Side-chain swaps in a minibinder against a formylmethanofuran dehydrogenase subunit E domain

Glycine- and proline-rich loops offer a binder few side chains to grip, and flanking lysines mean that charge has to be accommodated alongside nonpolar packing. That was the problem at this site on a gammaproteobacterial formylmethanofuran dehydrogenase subunit E domain-containing protein. Every structure and binding outcome here was computed, not measured.

Target sequence: MNLATENANISIADNGELVSINCSDALTYHTGNAWFGVAIAFRALEVAANAFKNANQTWDRNQLTIVSAHPGPGVKDTIEYITHCISNQRFQLTEECKSSNACNSNMRFAWWISNDTHTAFINLRHNFIPTLFNELLDRLGTIDEKNSDQQDFKKLKQDLANNILQQPLPENFRCDLYRGSIKPEQLLTENLD

Starting 63-residue minibinder: MTEEELKEKLRELIKNKDEQEMFRIFKFFYPKDFEMFEKVFKELMKENPEAEKFWLKVHELSV

Initially, the binder's second helix lay against target P71, P73, C103 and L140, its third reached target K76, and its fourth ran past target N33, Q150 and K154. Each candidate was made from, and compared with, the best design so far, called the template.

1. Q20F/L61M was predicted to be highly beneficial. Binder Q20 had hydrogen-bonded to the backbone of target T142, whereas phenylalanine lay against G141 and T142, plausibly because glycine leaves room for a flat ring. Methionine kept leucine's contact with target Q150. Elsewhere, binder F26 reached target P73 and binder F34 reached target K76 and F91, while binder K27 lost hydrogen bonds. The swaps could not be credited separately, and both entered the template.

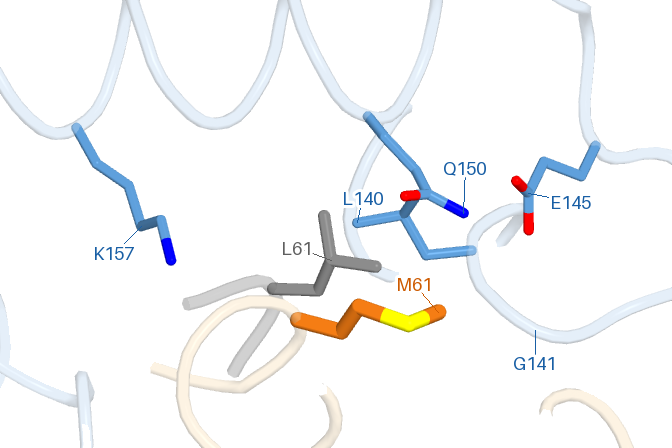
L61M near target Q150 and K157, with the old side chain gray, the new one orange and target residues blue. In every panel, a dashed line is a polar contact in that particular model; the text counts only contacts that most of the models share.

2. F20N/K27M was expected to reduce affinity sharply. Binder F20 had covered target G141 and T142, and binder K27 had rested on target C103. The candidate could not be placed reliably, so lost nonpolar surface and lost charge were only possible causes.

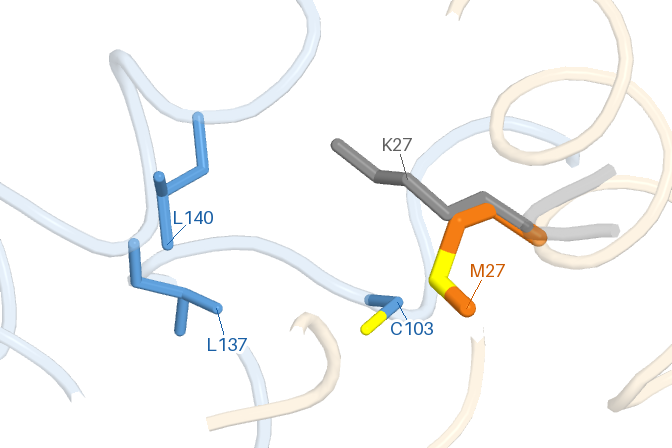
K27M overlaid on the template pose, beside target C103, L137 and L140.

3. With F23H/S62V, predicted binding was greatly reduced, and no dependable arrangement emerged. Histidine was perhaps too polar to replace binder F23 against target L140 and G141. Binder S62 had bonded to target K157 through its backbone, which valine could in principle also do.

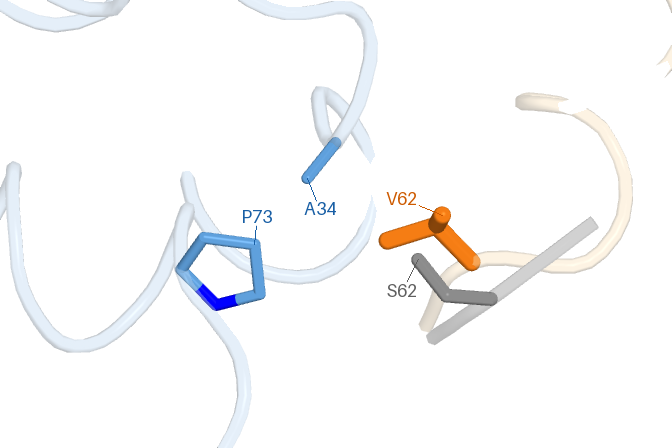
S62V with target A34 and P73.

4. F28E/M61L was predicted to be very damaging. Leucine still met target Q150, and binder E60 gained packing against target K154. Binder F28 had lacked a consistent target partner, and glutamate only grazed target N101. These contacts did not explain the drop; the ring may have supported the binder's own fold.

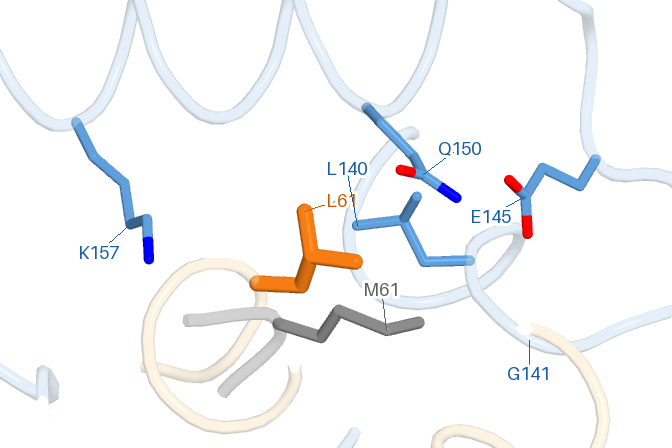
M61L among target L140, E145 and Q150.

5. H59R/E60H was expected to give a much weaker binder. Binder H59 had nestled against target G32, N33, A34 and P73, while binder E60 formed a salt bridge with target K154. The new pose was uncertain, but arginine may have been too long for that niche, and histidine lacked the acid's negative charge.

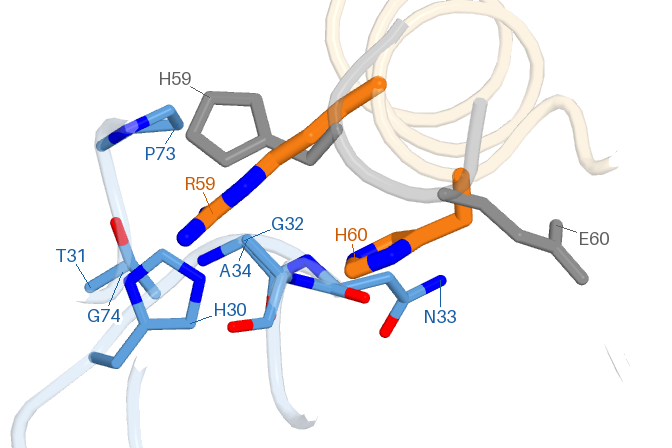
H59R/E60H superimposed on the template pose, near target G32, N33, A34 and P73.

6. F34H/M61G was predicted to be strongly deleterious and yielded no trustworthy complex. Binder F34 had leaned on target K76, I86 and F91, a largely greasy patch probably less suited to histidine. Glycine removed the side chain touching target Q150 and may also have loosened the helix end.

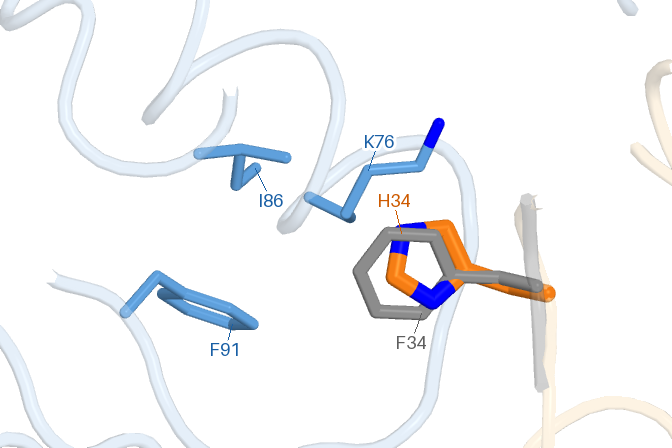
F34H placed in the template pose, facing target K76, I86 and F91.

7. Predicted binding was far lower for E60Y/M61L, whose placement remained unresolved. Leucine had already proved able to reach target Q150 in the models, so suspicion fell on losing the glutamate that paired with target K154, although that swap was not isolated.

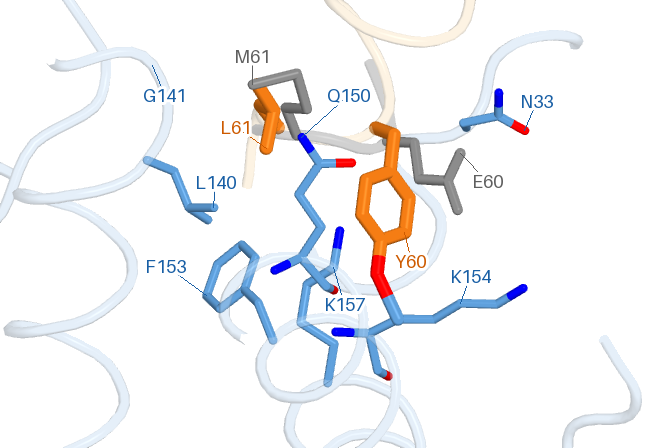
E60Y/M61L with target N33, Q150, K154 and K157.

8. F23Q/E60M was expected to reduce affinity severely. It removed both the ring covering target L140 and G141 and the charge facing target K154. Either loss could have mattered, and there was no credible pose to tell them apart.

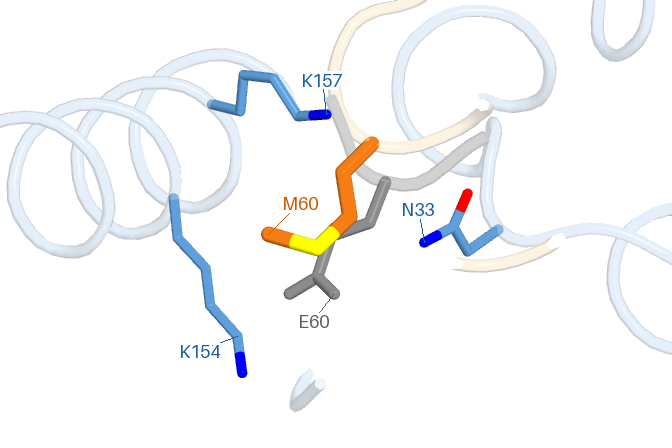
E60M beside target N33, K154 and K157.

9. K27H/F28Y was predicted to be highly damaging, leaving the binding geometry undefined. Histidine may not have reproduced the flexible reach of binder K27 toward target C103. Binder F28 had made no persistent contact, so the interface offered no explanation for any effect of tyrosine.

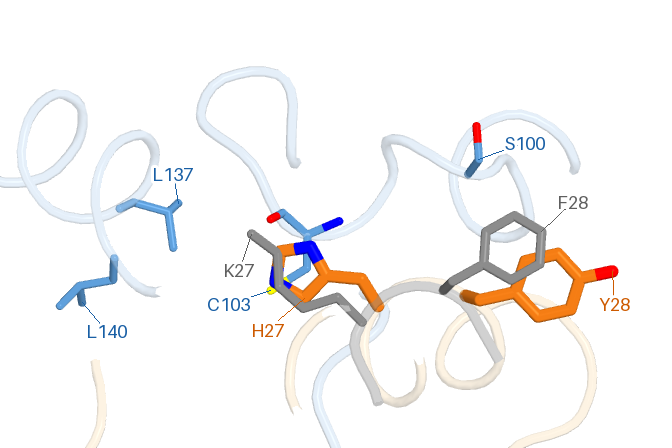
K27H/F28Y overlaid on the template pose, near target S100, C103 and L140.

10. For M61T/V63Y, predicted binding was heavily reduced, without a reliable model of the complex. Binder V63 had sat among target F36, H70, M107, F109, F133 and L137, where tyrosine was possibly too bulky. Threonine, a poor helix former, also shortened the side chain facing target Q150.

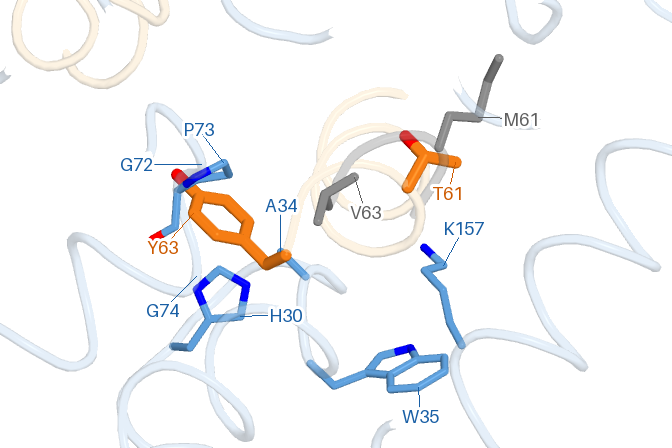
M61T/V63Y set into the template pose, with target H30, W35, P73 and K157.

11. L56F/K57Y was expected to be a far weaker binder. Locally, little explained this: phenylalanine retained target G32 and N33, and tyrosine kept the hydrogen bond to target Q150 while adding packing. Binder F20, R24 and Y30 even gained contacts. However, binder F26 left target P73, and binder F34 left target K76 and F91, suggesting that the larger residues shifted the binder unfavorably.

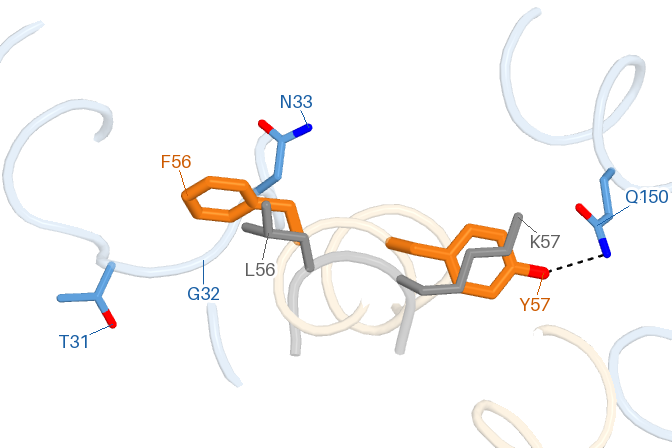
L56F/K57Y with target T31, G32, N33 and Q150.

12. M36L/S62W was predicted to be advantageous and became the template. Tryptophan preserved serine's backbone hydrogen bond to target K157 and added packing against target P71 and P73, although binder V63 lost target F36, F109 and L137. Aromatic faces pair well with proline rings, which offered a likely explanation. Neither residue at binder position 36 steadily touched the target, but an indirect contribution remained possible.

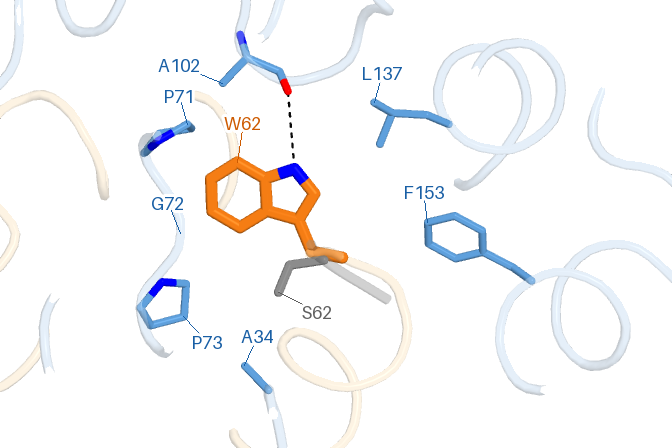
S62W among target P71, G72, P73 and L137.

13. K27Q/L56Q was predicted to be markedly deleterious, and its docking was uncertain. Binder K27 had lain against target C103, and binder L56 against target G32 and N33. Glutamines offered less hydrocarbon surface, perhaps weakening both patches.

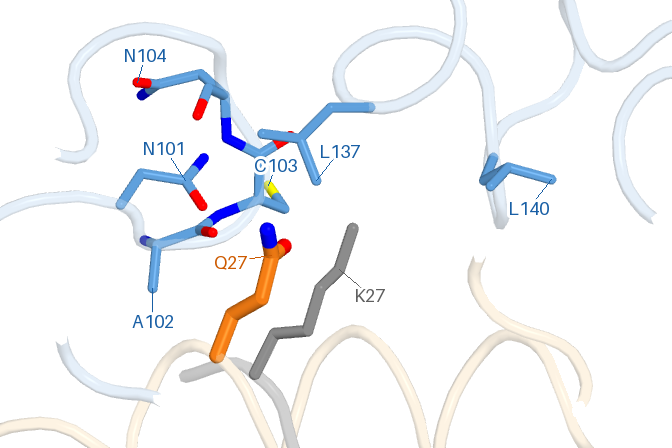
K27Q mapped onto the template pose, beside target C103, L137 and L140.

14. V58I/M61L was expected to enhance affinity, and both swaps were carried forward. Leucine kept the contact with target Q150, binder position 58 still had no regular target partner, and binder H59 lost target A34. The contacts did not account for the gain, though isoleucine might have improved internal packing. The result suggested that M61L was not the main liability in candidates 4 and 7.

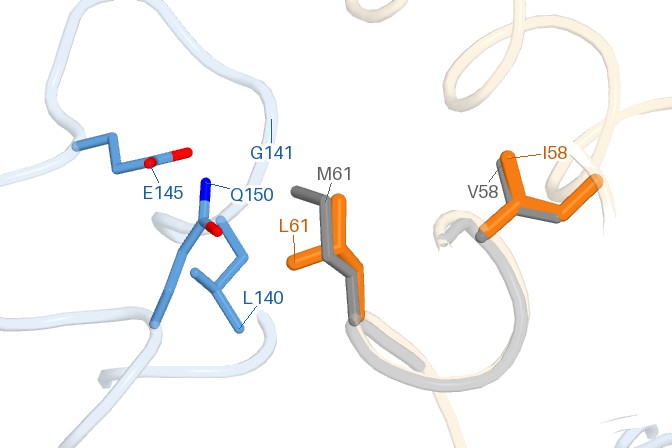
V58I/M61L with target L140, G141, E145 and Q150.

15. F34I/E60P left predicted binding much reduced, with no convincing pose. Binder F34 had spanned target K76, I86, F91 and L93, a spread that isoleucine might not cover. Proline eliminated the charge paired with target K154 and probably distorted a helical backbone that had bonded to target N33 and K157.

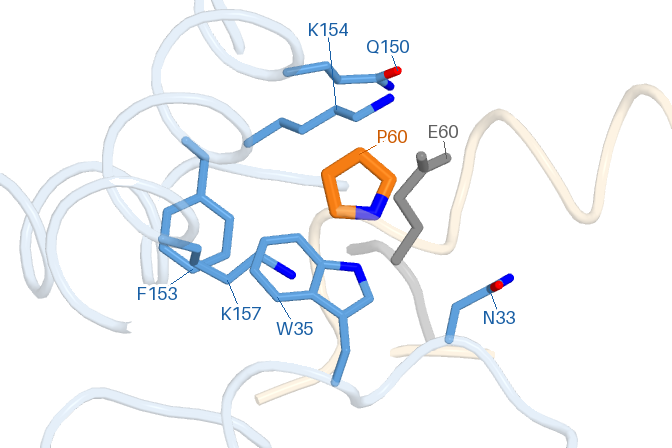
E60P near target N33, K154 and K157.

16. E50K/W62S was predicted to be severely damaging and could not be positioned with confidence. Serine gave up the ring lying against target P71, P73 and C103. Earlier templates had docked with serine there, however, so the charge reversal at binder position 50 may have contributed despite its lack of lasting target contacts.

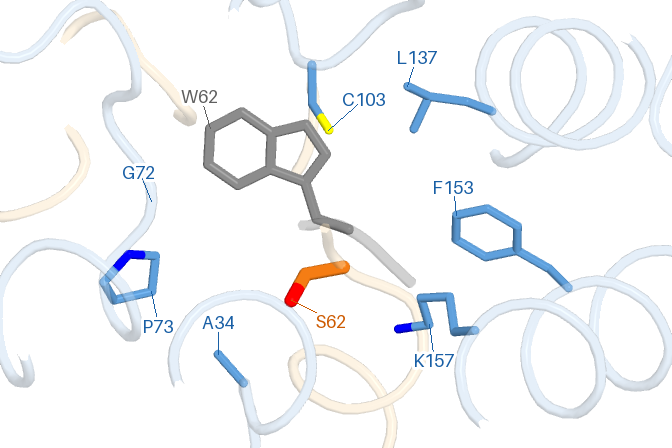
W62S with target P73, C103 and K157.

The best design was candidate 14, which was expected to be a much stronger binder than the start. It carried Q20F/M36L/V58I/S62W, with position 61 back at leucine.

Final sequence: MTEEELKEKLRELIKNKDEFEMFRIFKFFYPKDFELFEKVFKELMKENPEAEKFWLKIHELWV

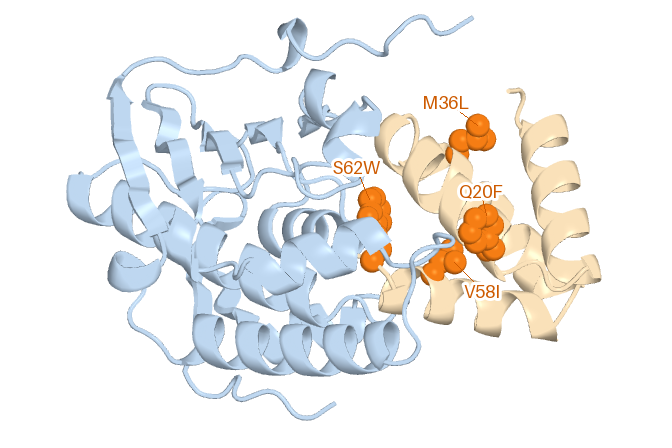
The final complex, with the target pale blue, the binder pale orange and side chains differing from the start as orange spheres.

Overall, the predictions favored aromatic rings over the target's glycines and prolines: binder F20 and F23 around target G141, and binder F26, Y30 and W62 around target P73. They also favored binder F34 on the hydrophobic patch around target F91, and a compact V63 near target M107 and F133. Along the fourth helix, the preferred pattern was L56 and H59 against target G32 and N33, K57 and a nonpolar L61 against target Q150, and an acidic E60 opposite target K154. Binder K27 lay on target C103, while binder E38 paired with target K76, albeit near the like-charged target D77.

Because swaps came in pairs, individual preferences remained inferences. The predictions disfavored candidates that made the interface phenylalanines smaller or more polar, replaced binder K27, F28 or E60, or put larger side chains at binder positions 56, 57, 59 or 63.